# Substitutions in an antibody Fv against an ABM domain-containing protein

The target was an ABM domain-containing protein from the Terrabacteria group: MIVLVARYVTRPGMADRVEAAVREMITLSRQEEGCLRYEVNRSVERENEFLLYEVYRDEAALEAHRQSPHFRRIVQETIVPLLEQRERQFYRPVTP

The starting Fv, numbered sequentially along each chain, was: VH: QVQLQESGPGLVKPSETLSLTCTVSGFSHSGFFIHWVRQAPGKGLEWLGVIGTDGDTPYNTPFTSRLTISVDTSKNQFSLKLSSVTAADTAVYYCARIRGGAFAHWGQGTLVTVSS VL: EIVLTQSPDFQSVTPKEKVTITCRASQSVSTYLHWYQQKPDQSPKLLIKHASTLESGIPSRFSGSGSGTDFTLTINSLEAEDAATYYCQQSWGVPLTFGQGTKLEIK

Computed backbone of the complex, before any changes:
Amino acid sequence: MIVLVARYVTRPGMADRVEAAVREMITLSRQEEGCLRYEVNRSVERENEFLLYEVYRDEAALEAHRQSPHFRRIVQETIVPLLEQRERQFYRPVTP
Amino acid sequence: QVQLQESGPGLVKPSETLSLTCTVSGFSHSGFFIHWVRQAPGKGLEWLGVIGTDGDTPYNTPFTSRLTISVDTSKNQFSLKLSSVTAADTAVYYCARIRGGAFAHWGQGTLVTVSS
Amino acid sequence: EIVLTQSPDFQSVTPKEKVTITCRASQSVSTYLHWYQQKPDQSPKLLIKHASTLESGIPSRFSGSGSGTDFTLTINSLEAEDAATYYCQQSWGVPLTFGQGTKLEIK
């Protein structure tokens, strides 16, 4: 399993547009067979910040997500132009 | 502070591939986006596309399938490749960064001339 | 694609005069319209962001106004160093687009 934590910082005034886009992205990503979790959180302290928590079965599932039509339309074509910063970090689950 | 510097060959023959590099320094974090903008001699500014430092698939401009934008995350170097060039691709090429919603940081630009 | 049309294309002006440059968008860009100055052989320089916010380090003789489709850059009491080409740019839609430019020369 692969855990992806992402932090988005939007351009000034773009947080509501990014929120609208991620609502659709959440719905479509959760329909992917290999996407085990897809959660998006808007910062309560910083107007333009989002925290994404994503879990994929394996590298193939992550690649399928990145190649999906909804990733291209929503993440690449809609969200990225609205951002000033995006950081992504990968983790492995710690299990009992 | 933040510094952006373009480099490239200066002269490219028609039908060949134009290849440019933008080297970035002075950032306190690793999650920024670099834009490419060009300007033909005596003409206006044209936005080409954007890429993030995380190496994700970049947003490409709707103008051409000839354009490839990439990043070497280990060196904070951003590359632009434009294939099958013609005289119409002669321009000063800039890399730039949006801060506070606008292009606050620009490189010095590099002129690429397409000529036989 | 959002087209930005500047007016005038060229203006020859006397020092200390007030100069007005307009930018019209083909569709609303809200306040996401920015102004740049470019001198020969130099990179563009940000002057005004979000229609009316003066960038740090820019002289107060520069100001901007407007929203939606109609925007104005104003230079009060023009100085010789203000001879340059001025561009508007919108960041509401993709692709990001620039106006065609307005060249100011000193008489």

Every structure and binding effect here was computed rather than measured.

## VH G31Q

The first variant put glutamine at VH G31 in CDR-H1, whose backbone hydrogen-bonded to the backbone of target R86. In essence, G31Q pushed predicted binding sharply downward, and the starting design remained the template. The variant could not be placed reliably on the target. A backbone lying this close to a target strand probably left little room for a side chain.

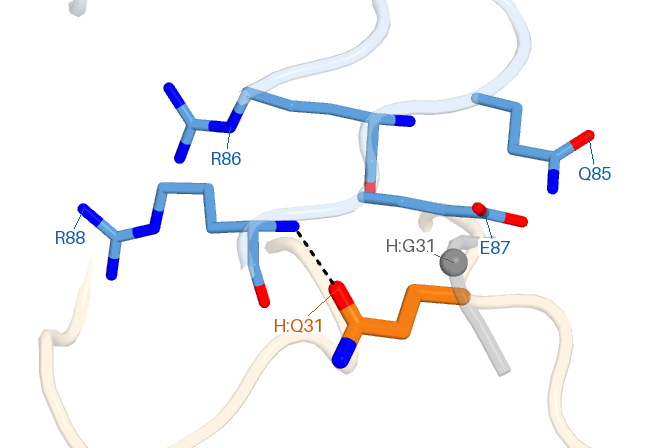
VH G31Q near target Q85, R86, E87 and R88, with the old side chain gray, the new one orange and target residues blue. The close-ups each come from a single predicted structure, whose polar contacts are dashed; the discussion ignores those that don't recur across predictions.

## VL V94Y

VL V94 in CDR-L3, which rested against target P81, became tyrosine. The computed verdict on V94Y was strongly detrimental, and it was dropped. No dependable binding geometry emerged. Compact valine likely suited the proline ring, whereas tyrosine may have been too large for the space.

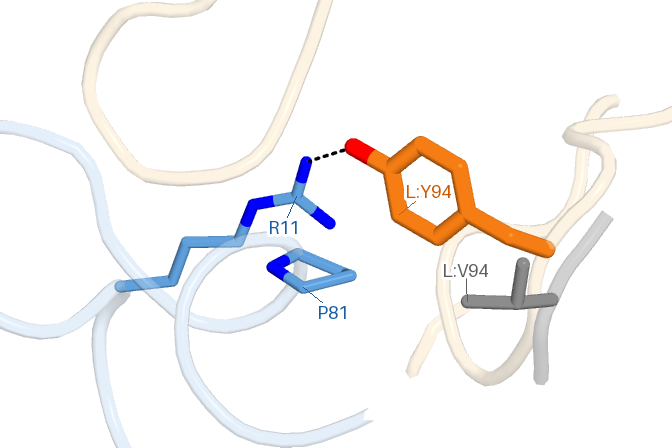
VL V94Y beside target R11 and P81.

## VH G101R

Arginine replaced VH G101 in CDR-H3, whose backbone hydrogen-bonded to target E84. Predicted affinity following G101R turned out far lower, so glycine stayed. The modelled complex was too uncertain to interpret. Arginine might seem a natural partner for E84, but it probably crowded the loop or brought positive charge too near target R11.

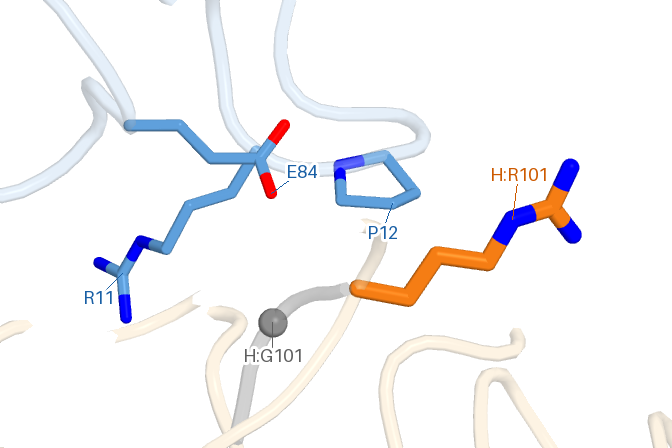
VH G101R with target R11, P12 and E84.

## VH Y59T

VH Y59 in CDR-H2, which lay against target E77, became threonine. The call for Y59T was that predicted binding stayed about flat, and the template kept tyrosine. Threonine made no consistent target contact, and VL H50 lost its packing against target P12. Neither lost contact appeared to contribute much.

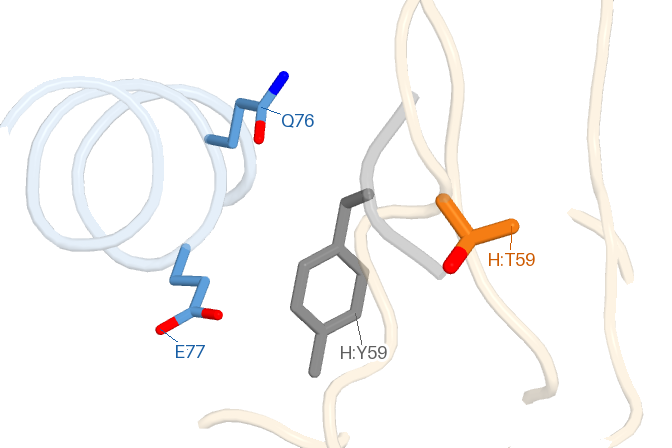
VH Y59T near target Q76 and E77.

## VH F33N

Asparagine replaced VH F33 in CDR-H1, whose ring nestled against target V80, L83, E84, Q85 and R86. Carrying F33N, the binder was predicted to be severely impaired relative to the template, which was retained. No trustworthy arrangement of the complex was found. The ring likely provided a hydrophobic anchor that a small polar amide could not supply.

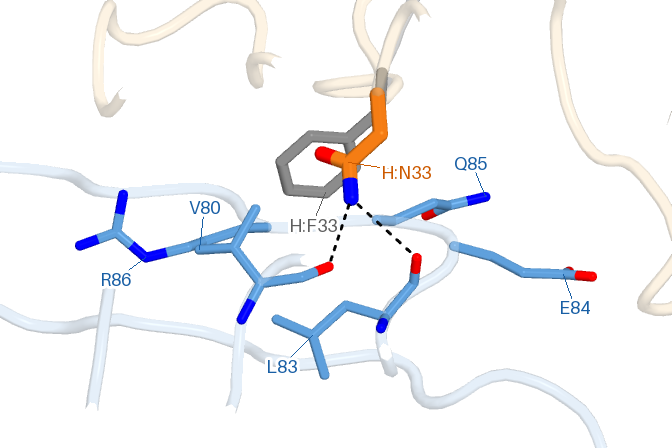
VH F33N among target V80, L83, E84, Q85 and R86.

## VH F32Y, VH G100D and VL W92Q

This variant combined VH F32Y in CDR-H1, VH G100D in CDR-H3 and VL W92Q in CDR-L3. VH F32 had grazed target E84, and the VH G100 backbone had hydrogen-bonded to it. VL W92 had leaned on target R17 and bonded to it through its own backbone. Tighter binding was computed for the combination, which became the template.

VL Q92 kept the backbone bond and traded packing for a side-chain hydrogen bond to R17. VH Y32 still only brushed E84, while VH D100 kept its backbone bond but set a negative charge near that glutamate. The polar partner for R17 may have outweighed this repulsion, but no substitution was tested alone, so none could be credited.

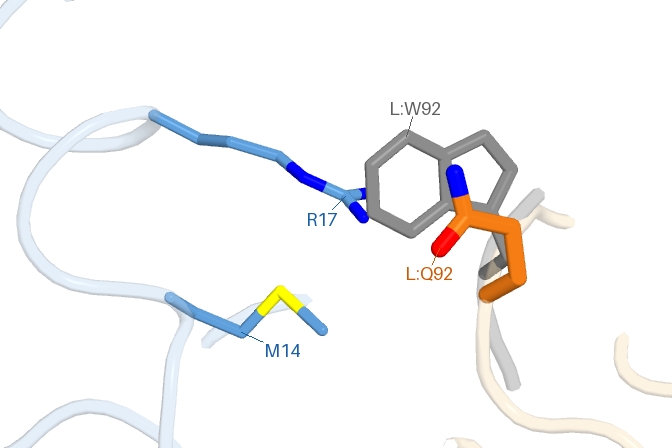
VL W92Q beside target M14 and R17.

## VH D56N

VH D56 in CDR-H2, which formed salt bridges with target R66, R86 and R88, became asparagine. Put simply, D56N drove predicted binding steeply downward and was discarded. The Fv had no reliable placement. Because asparagine is nearly the same size as aspartate, the likeliest cause was the loss of negative charge within the arginine cluster.

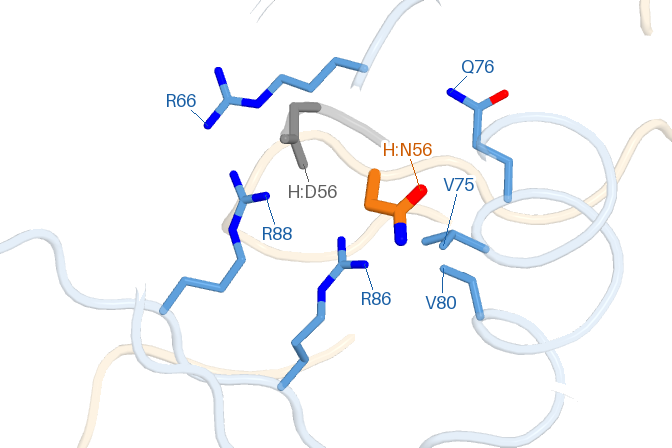
VH D56N laid onto the earlier design's pose, near target R66, Q76, R86 and R88.

## VH G31Y, VH D100L and VL S91R

Next came VH G31Y, VH D100L and VL S91R together. The backbones of VH G31 and D100 had bonded to target R86 and E84, respectively, and VL S91 in CDR-L3 had held target R11 through both backbone and side chain. The predicted verdict was highly detrimental, leaving the template as it was.

No credible complex was obtained. Tyrosine may have crowded the target strand, as suspected for VH G31Q, and the new arginine may have repelled R11, but the effects could not be separated.

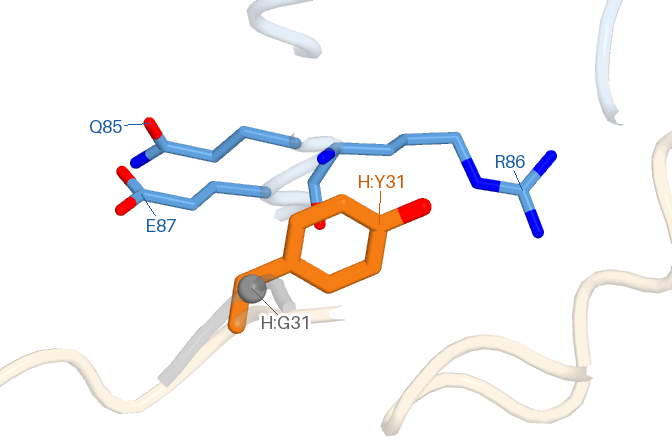
VH G31Y laid onto the earlier design's pose, beside target Q85, R86 and E87.

## VH T57D

Aspartate replaced VH T57 in CDR-H2, which touched target F71 and Q76 and hydrogen-bonded to target R86. Modelled affinity following T57D turned out higher, and the substitution joined the template.

VH D57 kept the packing and formed salt bridges with target R86 and R88, while VL Y32 gained contact with target G13. Side-chain hydrogen bonds were lost from VH H29 to target Q85, VL S91 to target R11 and VL Q92 to target R17. In this template, the added charge plausibly complemented the basic patch, although the wider rearrangement may also have mattered.

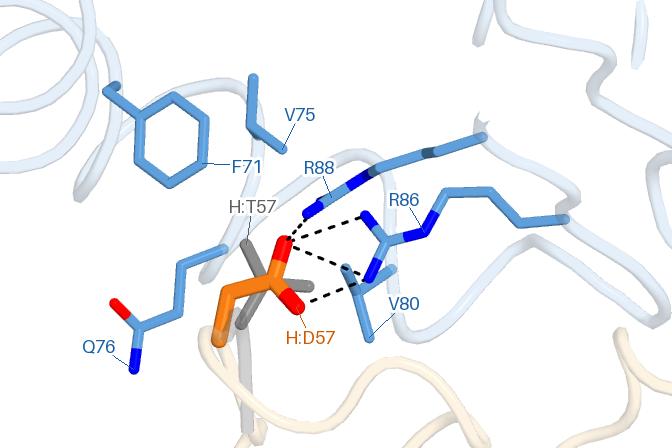
VH T57D with target F71, Q76, R86 and R88.

## VH G31D, VH Y32K and VH D57M

VH G31D, Y32K and D57M were introduced together. G31 had bonded to the backbone of target R86, Y32 had skimmed target E84, and D57 had engaged target F71, Q76, R86 and R88. The call was that predicted binding fell a long way, and none was kept.

The structure was too uncertain to show new contacts. Methionine could not form salt bridges, but losing VH G31 may have been enough, since every variant that replaced it fared badly.

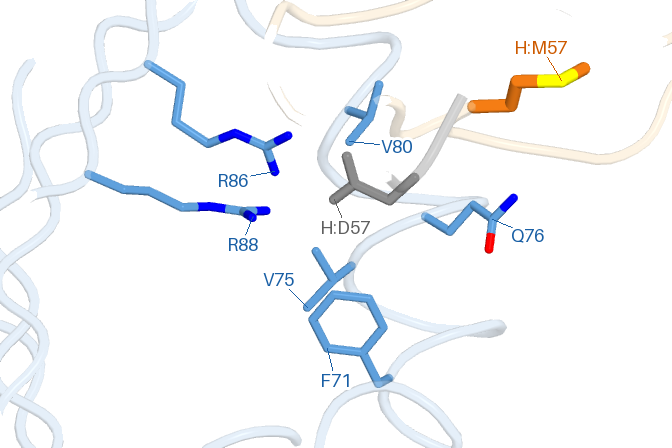
VH D57M laid onto the earlier design's pose, near target F71, Q76, R86 and R88.

## VL L96Q

VL L96 in CDR-L3, only marginally in contact with target R11, became glutamine. With L96Q, the binder was expected to bind far more weakly than the template, so leucine stayed. Glutamine touched R11 just as lightly, leaving the result unexplained by target contacts. This position often packs between VH and VL, so leucine may have supported the binding loops.

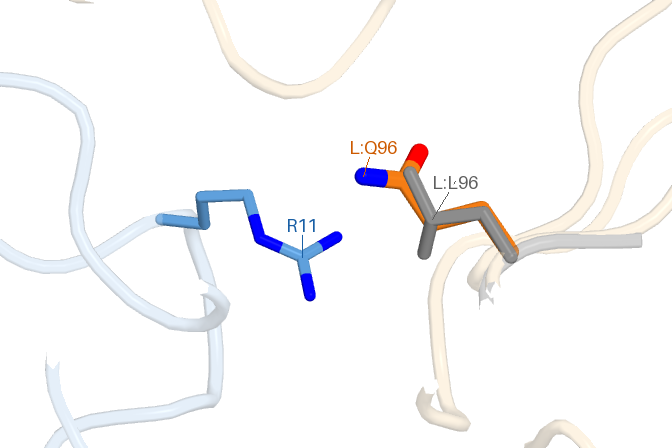
VL L96Q near target R11.

## VH P58S

Serine replaced VH P58 in CDR-H2, whose backbone hydrogen-bonded to target Q76. The computation for P58S gave tighter binding, and this variant became the template.

VH S58 bonded to the backbone of Q76 and packed against target P81. Its neighbours changed partners too. VH D56 gained packing with target F71 and Q76 and a hydrogen bond to Q76, but lost its bridge to target R88. VH D57 gave up its packing and now paired with target R72. Replacing rigid proline with a small hydrogen-bond donor probably let the loop settle against the target helix.

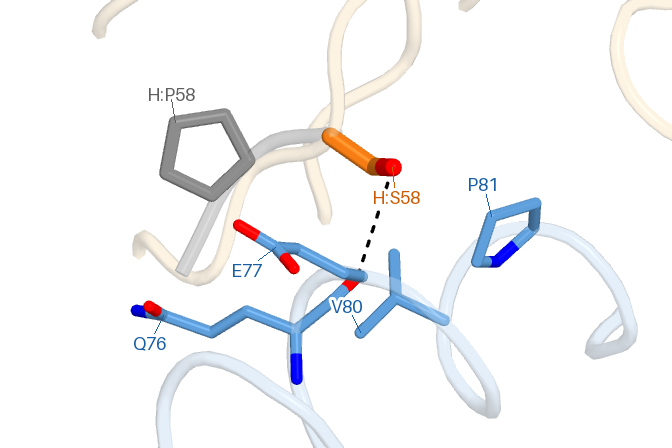
VH P58S with the old binder laid onto the new pose, near target Q76, E77, V80 and P81.

## VL Y32R

VL Y32 in CDR-L1, which lay across target P12, G13 and M14, became arginine. Basically, Y32R moved predicted binding almost nowhere, and it was not adopted. Arginine retained contact with G13 and M14 but not P12. Its long side chain probably replaced enough of the ring's packing.

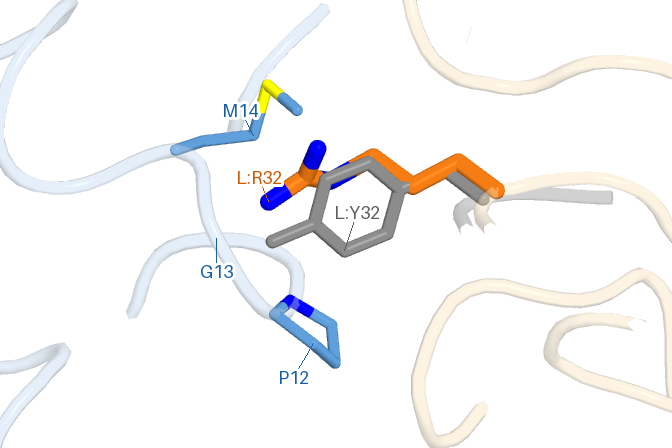
VL Y32R against target P12, G13 and M14.

## VH D57R, VH G101D and VL V94S

This variant carried VH D57R, VH G101D and VL V94S. The old residues had, respectively, bridged to target R72, made a backbone bond to target E84 and rested on target P81. The computed verdict was markedly detrimental, and the template stood.

VH D101 kept its backbone bond, packed against target R11 and P12, and gained a salt bridge to R11. However, VH R57 scarcely reached target Q76, and VL S94 hardly met P81. VH D56 and S58 lost their hydrogen bonds to Q76, and VH I98 lost its packing on R11. These losses apparently outweighed the new bridge, though no single substitution could be blamed.

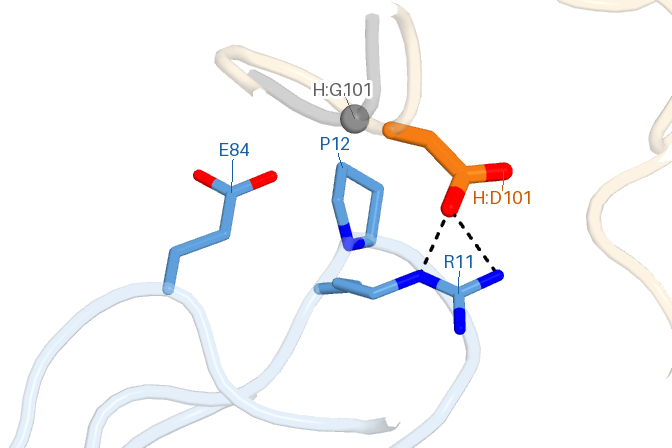
VH G101D with target R11, P12 and E84.

## VH D57S

VH D57, still paired with target R72, was changed to serine. Predicted affinity following D57S turned out essentially unchanged, and aspartate was retained. Serine made only glancing contact with target R72 and Q76, suggesting that the salt bridge was worth little in the rearranged loop.

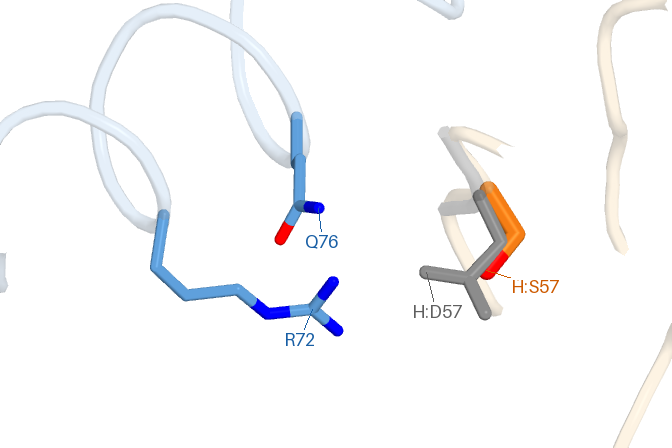
VH D57S near target R72 and Q76.

## VH D57E

Glutamate then replaced VH D57, lengthening the side chain that bridged to target R72. The call for D57E was roughly flat predicted binding, so the template did not change. Glutamate lost the bridge and only brushed target Q76, while VH D56 lost its hydrogen bond to Q76. As with serine, the position appeared fairly tolerant once VH S58 was present.

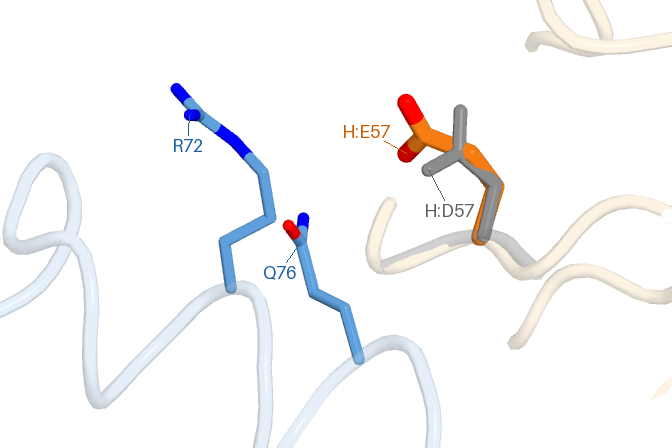
VH D57E near target R72 and Q76.

## The best design and what the target wanted

The best design carried VH F32Y, T57D, P58S and G100D with VL W92Q, and was predicted to bind far better than the start, through a confidently modelled interface: VH: QVQLQESGPGLVKPSETLSLTCTVSGFSHSGYFIHWVRQAPGKGLEWLGVIGTDGDDSYNTPFTSRLTISVDTSKNQFSLKLSSVTAADTAVYYCARIRDGAFAHWGQGTLVTVSS VL: EIVLTQSPDFQSVTPKEKVTITCRASQSVSTYLHWYQQKPDQSPKLLIKHASTLESGIPSRFSGSGSGTDFTLTINSLEAEDAATYYCQQSQGVPLTFGQGTKLEIK

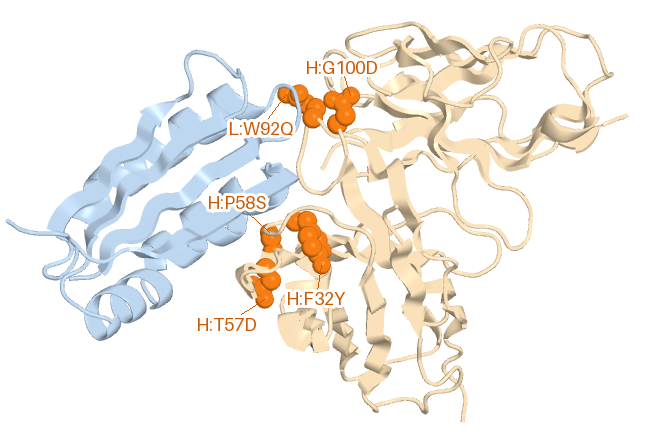
The whole final complex, with the target pale blue, the binder pale orange and side chains that differ from the start as orange spheres.

The predictions favored an aromatic anchor at VH F33 against target V80 and L83 through R86, and acidic side chains at VH D54 and D56 facing the cluster of target R66, R86 and R88. The case for D54 rested on contacts alone. They also favored glycine at VH 31 and 101, where the backbone bonded to the target strand, serine at VH 58 beside target Q76, compact valine at VL 94 against target P81, and leucine at VL 96.

VH 59 and VL 32 tolerated the substitutions tried, and VH 57 accepted aspartate, glutamate or serine in the final loop. The predictions argued against bulky replacements for VH G31, VH G101 or VL V94, polar replacements for VH F33 or VL L96, and removing the charge from VH D56.